# Fitting a minibinder to a RelE-family toxin

The binder covers a mostly helical face of a bacterial RelE-family toxin, where hydrophobic side chains lie among charged ones. It has 82 residues and meets this surface with helices 1 and 3.

Target sequence: MRIKWLRQALLDLDEVESYIARDNPVAAIGVVTKIVKMVSVLEKQPGLGRPGRVPGSKELVIPDTPFIVPYRVKDGLVQVLRVYHTSRRWPDNI

Starting binder: NEDDEDIDIFLEDKAKFYEYALRLIEAYENGDSEEKIEKELNKLIEFLEEIIEEAKKKGDDSKKLVKEFIRLFSMVLKLIFQ

The predicted pose of the binder on its target:
């Protein structure tokens, strides 16, 4: 099943890289590629995430990071909805 | 809206960059052959060349975007070959 990153999820991913890169640019790449790796597993295992807070959604927990990836299966696609921090360190509009 | 489409393309190209970077990182971490590592590195470089060629068609406004991809590429190399 193909992965579709929705616009806000792409913006979130960019913000994750930028935020970490202010202090540690190499670590930013490590975190972002780990997020991308876990999302790519959904191509073959779209049911891997836990039930999301929004009905019809699931949440992929990214191991050893504070990041969660809400997604849904719709129109034969795994649609990546967001990438957000489990604490409240990101902007509230996430 | 064309401005939103340009931003979306840039963001999608960054996501593709991370997918190529991941394949290279995994080849290195898994202890794959030098041939396999070089092959994945060449795929990432070819993607960057496509980005640069598209930027040349758009002129000076794309130079900042090219610099961003070159910065990201440099960080991937530091992560792997440090």
């Amino acid at each position: 099943m193909r992965i579709k990153w929705l616009r806000q999820a792409l913006l979130d991913l960019d913000e994750v890289e930028s935020y970490i890169a202010r202090d540690n640019p190499v670590a930013a790449i490590g975190v972002v590629t780990k997020i991308v790796k876990m999302v790519s597993v959904l191509e073959k295992q779209p049911g891997l995430g836990r039930p999301g807070r929004v009905p019809g959604s699931k949440e992929l927990v990214i191991p050893d990071t504070p990041f969660i990836v809400p997604y849904r299966v719709k129109d034969g696609l795994v649609q990546v909805l967001r990438v957000y921090h489990t604490s409240r360190r990101w902007p509230d509009n996430i | 809206n064309e401005d939103d489409e340009d931003i979306d393309i840039f963001l999608e190209d960054k996501a593709k960059f991370y997918e190529y970077a991941l394949r290279l990182i995994e080849a290195y971490e898994n202890g794959d052959s030098e041939e396999k590592i070089e092959k994945e590195l060449n795929k990432l470089i070819e993607f960057l060349e496509e980005i640069i060629e598209e930027a040349k068609k758009k002129g000076d406004d794309s130079k900042k975007l090219v610099k961003e991809f070159i910065r990201l590429f440099s960080m991937v190399l530091k992560l792997i070959f440090q």

Every structure and binding outcome here is computed, and none is measured. Each round applies swaps to the incumbent, the best binder so far.

## Round 1

Problem: Is Asp4→Arg + Lys78→Ile likely to harm binding?

Solution: No, it is likely beneficial, and this design becomes the incumbent. In helix 1, Arg4 trades a salt bridge with target Arg7 for packing against it, despite their like charges. In helix 3, Ile78 touches target Val26 as lysine did. A hydrophobic partner may suit that valine better, but neither swap is tested alone.

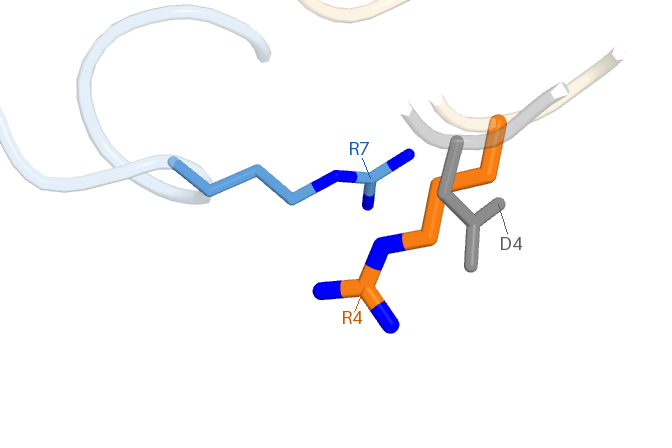
Asp4→Arg beside target Arg7, with the old side chain gray, the new one orange and target residues blue. The close-ups each come from a single predicted structure, whose polar contacts are dashed; the description keeps to bonds found in a majority of the models.

## Round 2

Problem: Is the binder predicted to bind better with Asp8→Glu + Leu79→Val?

Solution: No, far worse. Glu8 in helix 1 keeps the salt bridge to target Arg7, and the shorter Val79 in helix 3 still meets target Val26. Binder Leu22 and Ile25 lose target Val36 and Thr33, respectively, but the contacts do not clearly explain so large a drop.

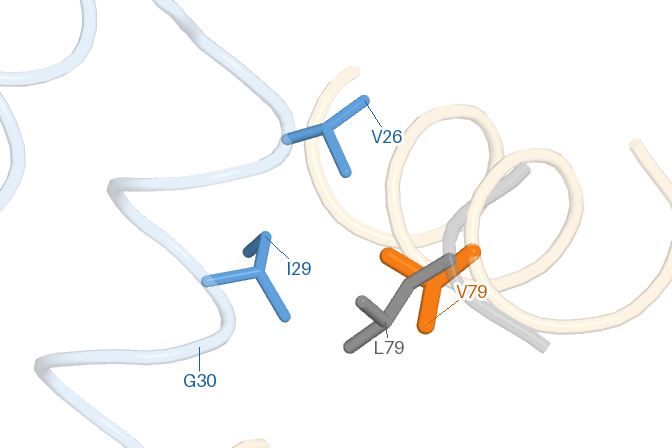
Leu79→Val with target Val26, Ile29 and Gly30.

## Round 3

Problem: How does Leu72→Ile change affinity?

Solution: It probably lowers it sharply. Leu72 in helix 3 rests against target Glu17, whereas isoleucine meets target Ile29 instead, and binder Glu68 ends up near the like-charged target Asp14. Both side chains are equally large and hydrophobic, so leucine's shape appears to matter.

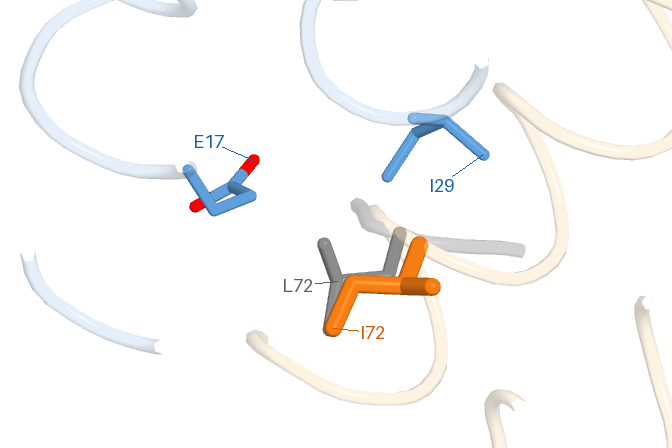
Leu72→Ile with target Glu17 and Ile29.

## Round 4

Problem: Does Leu22→Glu improve predicted affinity?

Solution: No, it holds steady, and the incumbent stays. Leu22 in helix 1 lies against target Val36 and Lys37. Glutamate gives up Val36, touches target Thr33 and forms a salt bridge with Lys37, while binder Tyr18 and Glu19 take over at Val36. These gains may offset the loss.

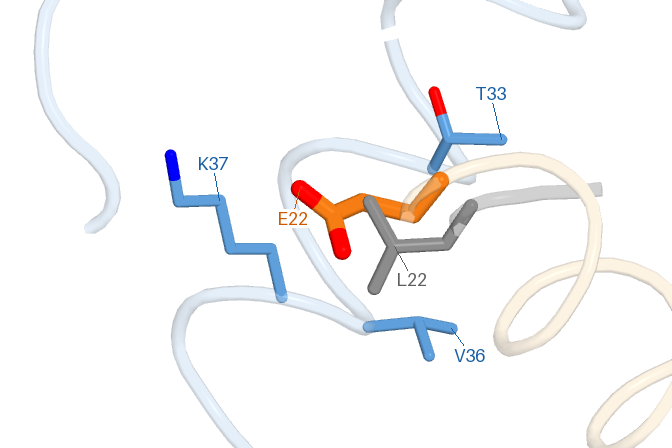
Leu22→Glu with target Thr33, Val36 and Lys37.

## Round 5

Problem: Is Leu72→Ile + Ile78→Gly likely to harm binding?

Solution: Yes, likely very harmful. The binder cannot be placed reliably, so its new contacts are unknown. Ile72 already fares badly alone. Glycine also removes the side chain covering target Val26 and may loosen helix 3, though its share is unclear.

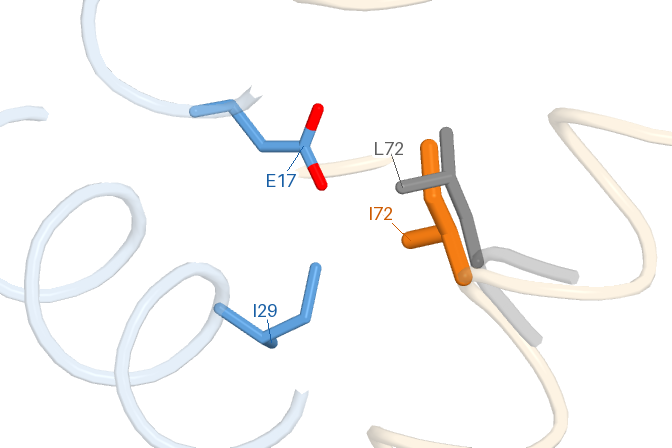
Leu72→Ile with target Glu17 and Ile29.

## Round 6

Problem: Is binding expected to be better with Arg71→Phe + Val76→Ile?

Solution: No, much worse. In helix 3, Phe71 leans on target Pro25 but cannot make arginine's salt bridge to target Glu17, which also loses contact with binder Leu72. Position 76 only grazes target Ile29 either way. Leaving Glu17 without these partners is a plausible cause.

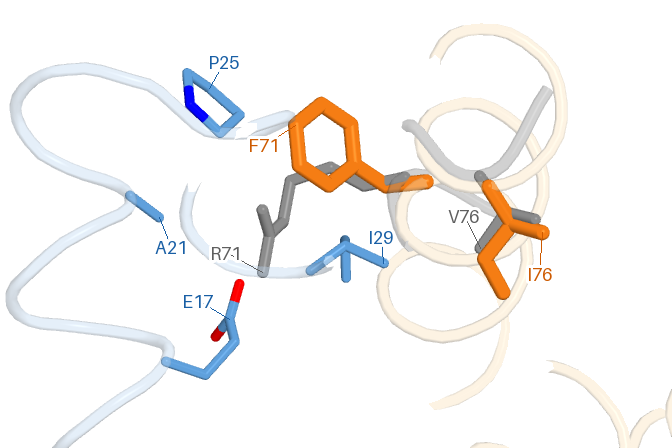
Arg71→Phe + Val76→Ile with target Glu17, Ala21, Pro25 and Ile29.

## Round 7

Problem: What does Leu11→Ile + Leu79→Tyr do to affinity?

Solution: It probably lowers it. In helix 1, binder Ile11 keeps target Leu10 and Leu11 but loses target Asp14. Tyr79 extends from target Val26 to Ile29 and Gly30, while binder Arg4 stops packing on target Arg7. Either swap could be responsible, and the ring's wider reach brings no net gain.

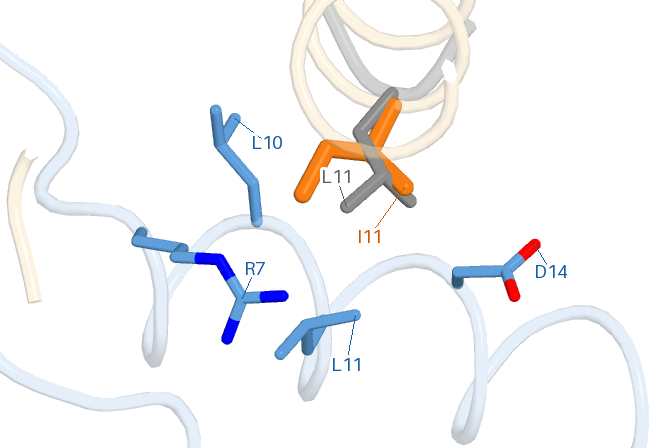
Leu11→Ile with target Arg7, Leu10, Leu11 and Asp14.

## Round 8

Problem: Does computed affinity improve with Glu68→His + Met75→Val?

Solution: No, it drops steeply. His68 removes a negative charge near target Glu17 but finds no lasting contact. Val75 keeps methionine's partners, target Pro25 and Ile29, and adds Val26. These helix 3 changes look benign and leave the result unexplained, although binder Arg4 again loses its packing on target Arg7.

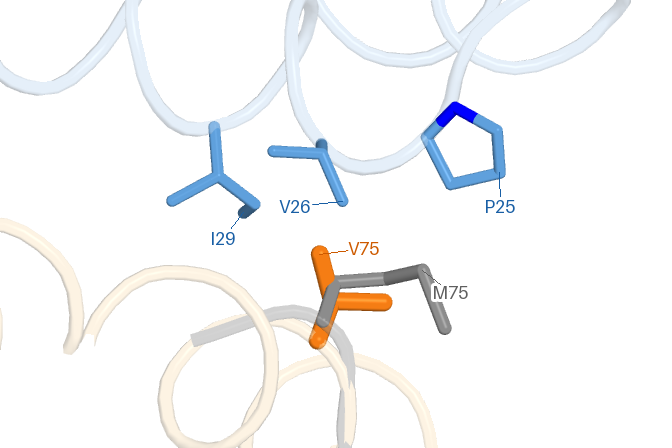
Met75→Val with target Pro25, Val26 and Ile29.

## Round 9

Problem: Is Ala21→Leu + Glu68→Gln likely to be harmful?

Solution: Yes, severe harm is predicted, and no dependable binding pose emerges. Ala21 in helix 1 only brushes target Thr33, and leucine might crowd its surroundings. Gln68 should ease repulsion from target Glu17, yet both designs replacing Glu68 fare poorly, each with a second swap that obscures the cause.

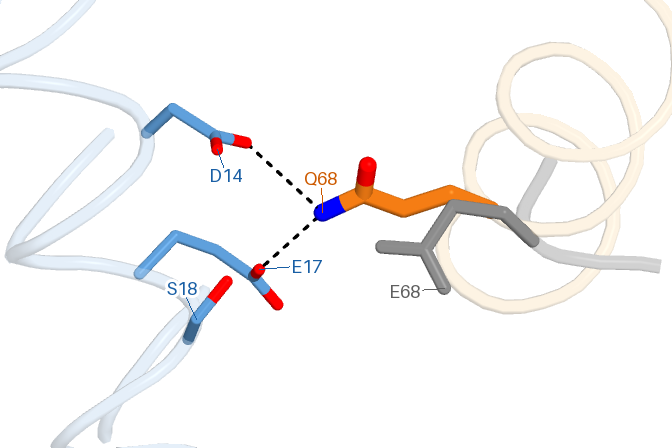
Glu68→Gln with target Asp14, Glu17 and Ser18.

## Round 10

Problem: Does the modelled binder bind better with Lys14→Leu + Tyr18→Lys?

Solution: No, far worse. Helix 1 loses the salt bridge from Lys14 to target Asp14 and the packing of Tyr18 on target Leu13 and Val32. The binder adopts another pose, with neither new residue in stable contact. Both swaps seem mismatched, offering hydrocarbon to an acid and charge to a hydrophobic patch.

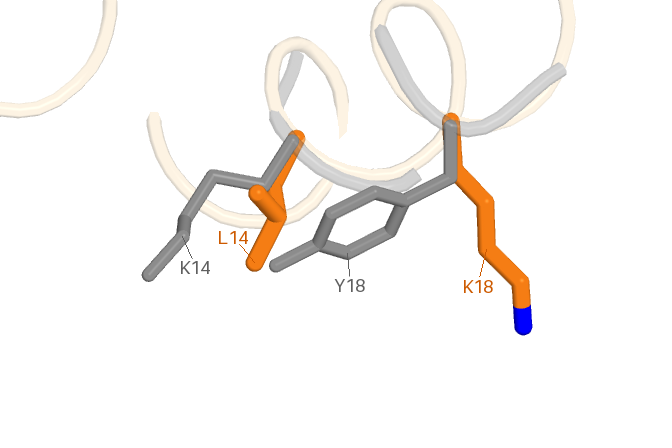
Lys14→Leu + Tyr18→Lys, with the old binder laid onto the new pose and no target residue near enough to draw.

## Round 11

Problem: How does Leu72→Lys affect affinity?

Solution: It probably reduces it greatly. Lys72 forms a salt bridge with target Glu17 and touches target Ile29, but in helix 1, binder Arg4 and Leu11 lose target Arg7 and Asp14, respectively. As with isoleucine, the inference is that leucine's fit helps seat the binder, and a new charge pair cannot replace it.

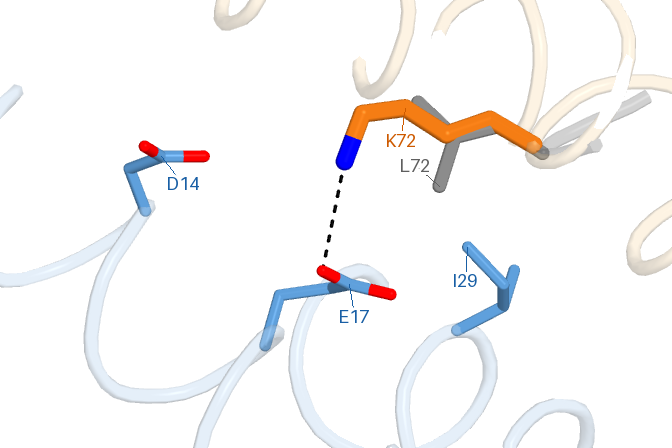
Leu72→Lys with target Asp14, Glu17 and Ile29.

## Round 12

Problem: Would Glu19→Arg raise the expected affinity?

Solution: No, it stays about level, and the swap is not kept. Either side chain at this helix 1 position scarcely reaches target Val36, which probably explains why reversing the charge matters so little.

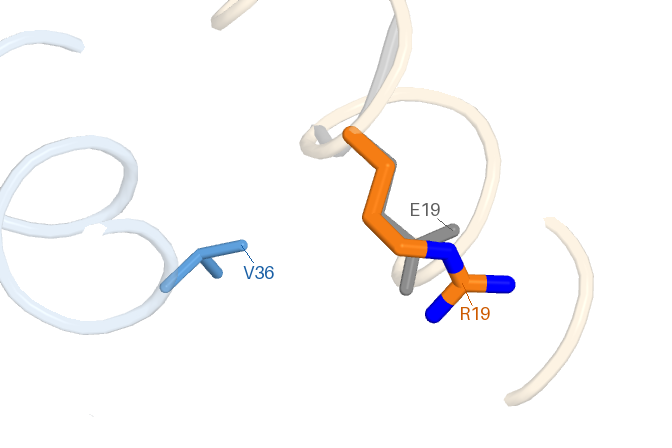
Glu19→Arg with target Val36.

## Round 13

Problem: Is Lys14→Gln + Ala15→Trp likely to hurt binding?

Solution: Yes, it likely hurts a great deal. Gln14 replaces the salt bridge to target Asp14 with a hydrogen bond. Where alanine grazed target Leu10, Trp15 presses on it and on target Trp5. Binder Arg4 and Leu11 both lose packing, so the lost charge, the added bulk or both may unsettle helix 1.

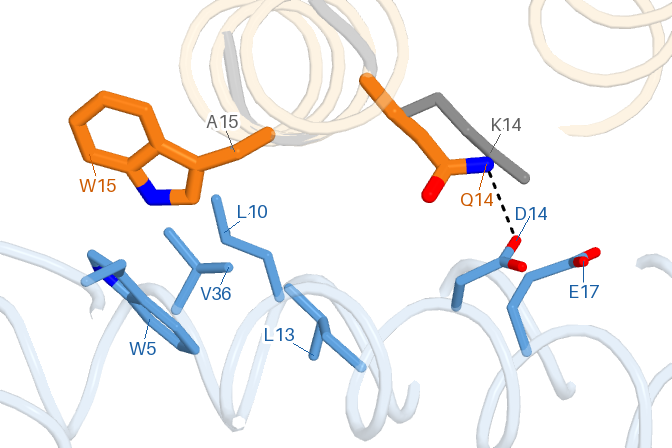
Lys14→Gln + Ala15→Trp with target Trp5, Leu10, Leu13, Asp14, Glu17 and Val36.

## Round 14

Problem: Is binding predicted to be better with Glu12→Leu + Leu22→Tyr?

Solution: No, about the same, so the incumbent stands. In helix 1, Leu12 packs against target Leu10, which glutamate hardly reached. Tyr22 keeps target Val36 and Lys37, adds Thr33 and hydrogen-bonds to target Ser40. Position 22 seems tolerant, but the contacts do not show why these additions earn nothing.

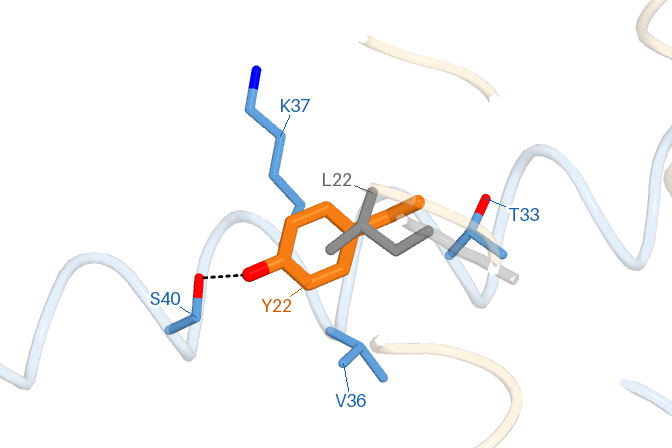
Leu22→Tyr with target Thr33, Val36, Lys37 and Ser40.

## Round 15

Problem: How does Ala15→Ser + Glu26→Lys change affinity?

Solution: It probably lowers it substantially. Ser15, like alanine, only skims target Leu10. Lys26 forfeits glutamate's salt bridge to target Lys37, and further along helix 1, Arg4 and Asp8 stop packing on target Arg7. The charge reversal is the likelier cause, though it is not isolated.

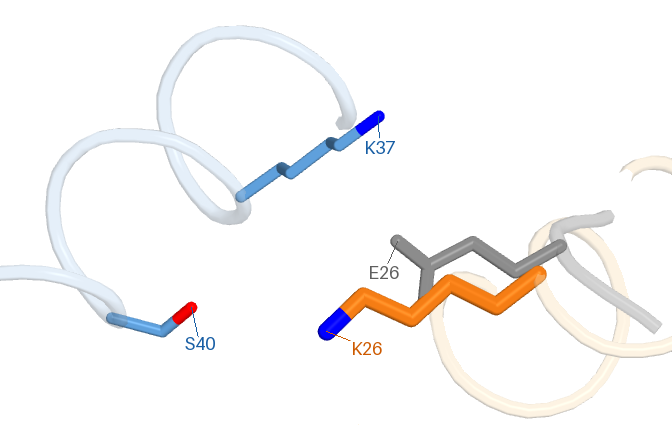
Glu26→Lys with target Lys37 and Ser40.

## Round 16

Problem: Does Ile7→Glu + Asp8→Tyr improve modelled affinity?

Solution: No, it is steady, and neither swap is kept. Early in helix 1, Glu7 takes over Asp8's salt bridge to target Arg7, which isoleucine barely reached. Tyr8 lies against target Arg7 and Leu10 and hydrogen-bonds to the backbone of target Trp5. The acidic partner can apparently come from either position.

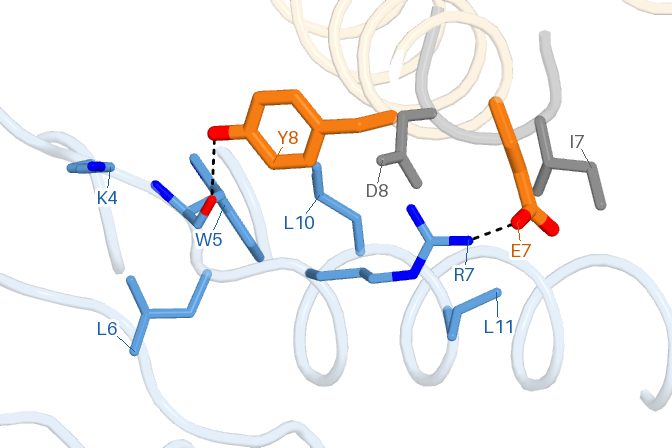
Ile7→Glu + Asp8→Tyr with target Trp5, Arg7, Leu10 and Leu11.

## Round 17

Problem: Is Leu22→Val likely to harm binding?

Solution: No, it likely helps, giving a new incumbent. Val22 keeps target Val36 and Lys37 and adds Thr33, while binder Tyr18 gains Val36 and binder Glu26 packs on Lys37. Glutamate and tyrosine also reach Thr33 without a net benefit, so the advantage may lie in a compact hydrophobic side chain that lets helix 1 settle.

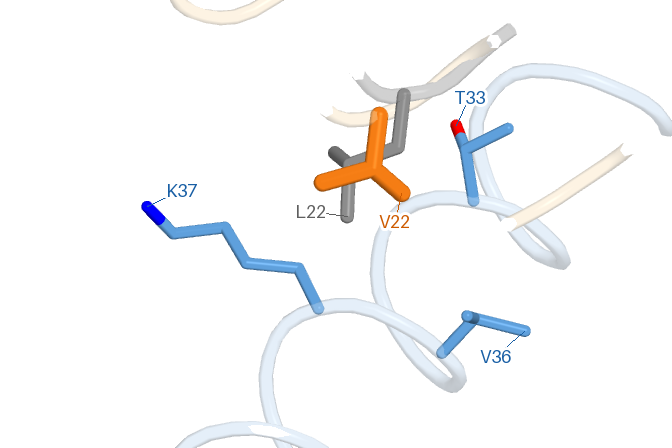
Leu22→Val with target Thr33, Val36 and Lys37.

## Round 18

Problem: Is the binder expected to bind better with Ala15→Leu + Tyr18→Leu?

Solution: Yes, better, and both swaps are kept. Leu15 reaches target Trp5, Leu10 and Val36, far beyond alanine's light touch. Leu18 preserves tyrosine's contacts with target Leu13, Val32 and Val36, and binder Lys14 gains a salt bridge to target Glu17. The leucines may fill this hydrophobic patch more snugly, but the credit belongs to the pair.

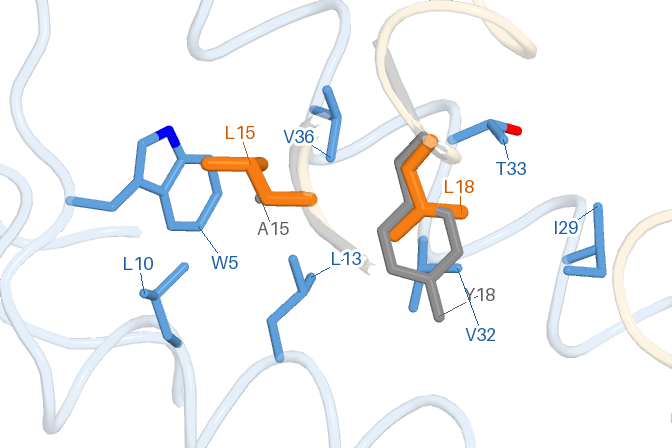
Ala15→Leu + Tyr18→Leu with target Trp5, Leu10, Leu13, Ile29, Val32, Thr33 and Val36.

## The resulting binder

The best design carries Asp4→Arg + Ala15→Leu + Tyr18→Leu + Leu22→Val + Lys78→Ile. It is predicted to bind far better than the starting binder, with a confidently modelled interface.

Final binder: NEDREDIDIFLEDKLKFLEYAVRLIEAYENGDSEEKIEKELNKLIEFLEEIIEEAKKKGDDSKKLVKEFIRLFSMVLILIFQ

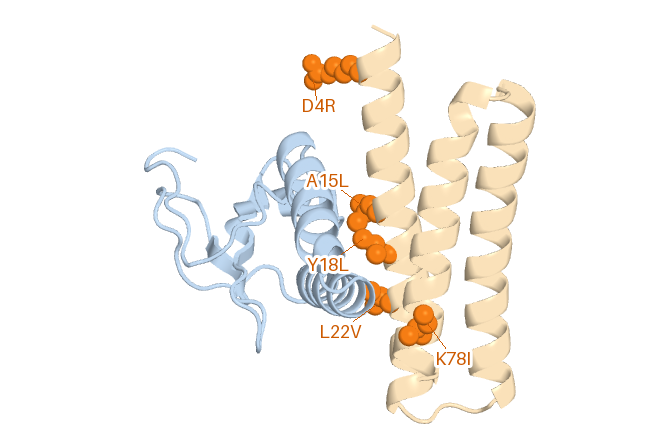
The final complex, with the target pale blue, the binder pale orange and side chains that differ from the start shown as orange spheres.

## What this target wants

The predictions favor aliphatic side chains along helix 1: leucines at binder positions 11, 15 and 18 and a compact valine at 22, covering target Trp5, Leu10, Leu11, Leu13, Val32 and Val36. On helix 3 they favor Leu72 against target Glu17 and Ile29, with Met75, Ile78 and Leu79 gathered around target Val26.

They also favor keeping complementary charges: a binder acid near target Arg7, binder Lys14 and Arg71 facing target Asp14 and Glu17, and binder Glu26 facing target Lys37. Binder position 19 accepts either charge.

The clearest change to avoid is replacing Leu72 with isoleucine or lysine. Designs that leave those target charges without their partners, put lysine at 18 or shorten the helix 3 side chains also fare poorly, though that evidence comes from paired swaps. Extra contacts or an added salt bridge do not by themselves ensure better predicted binding.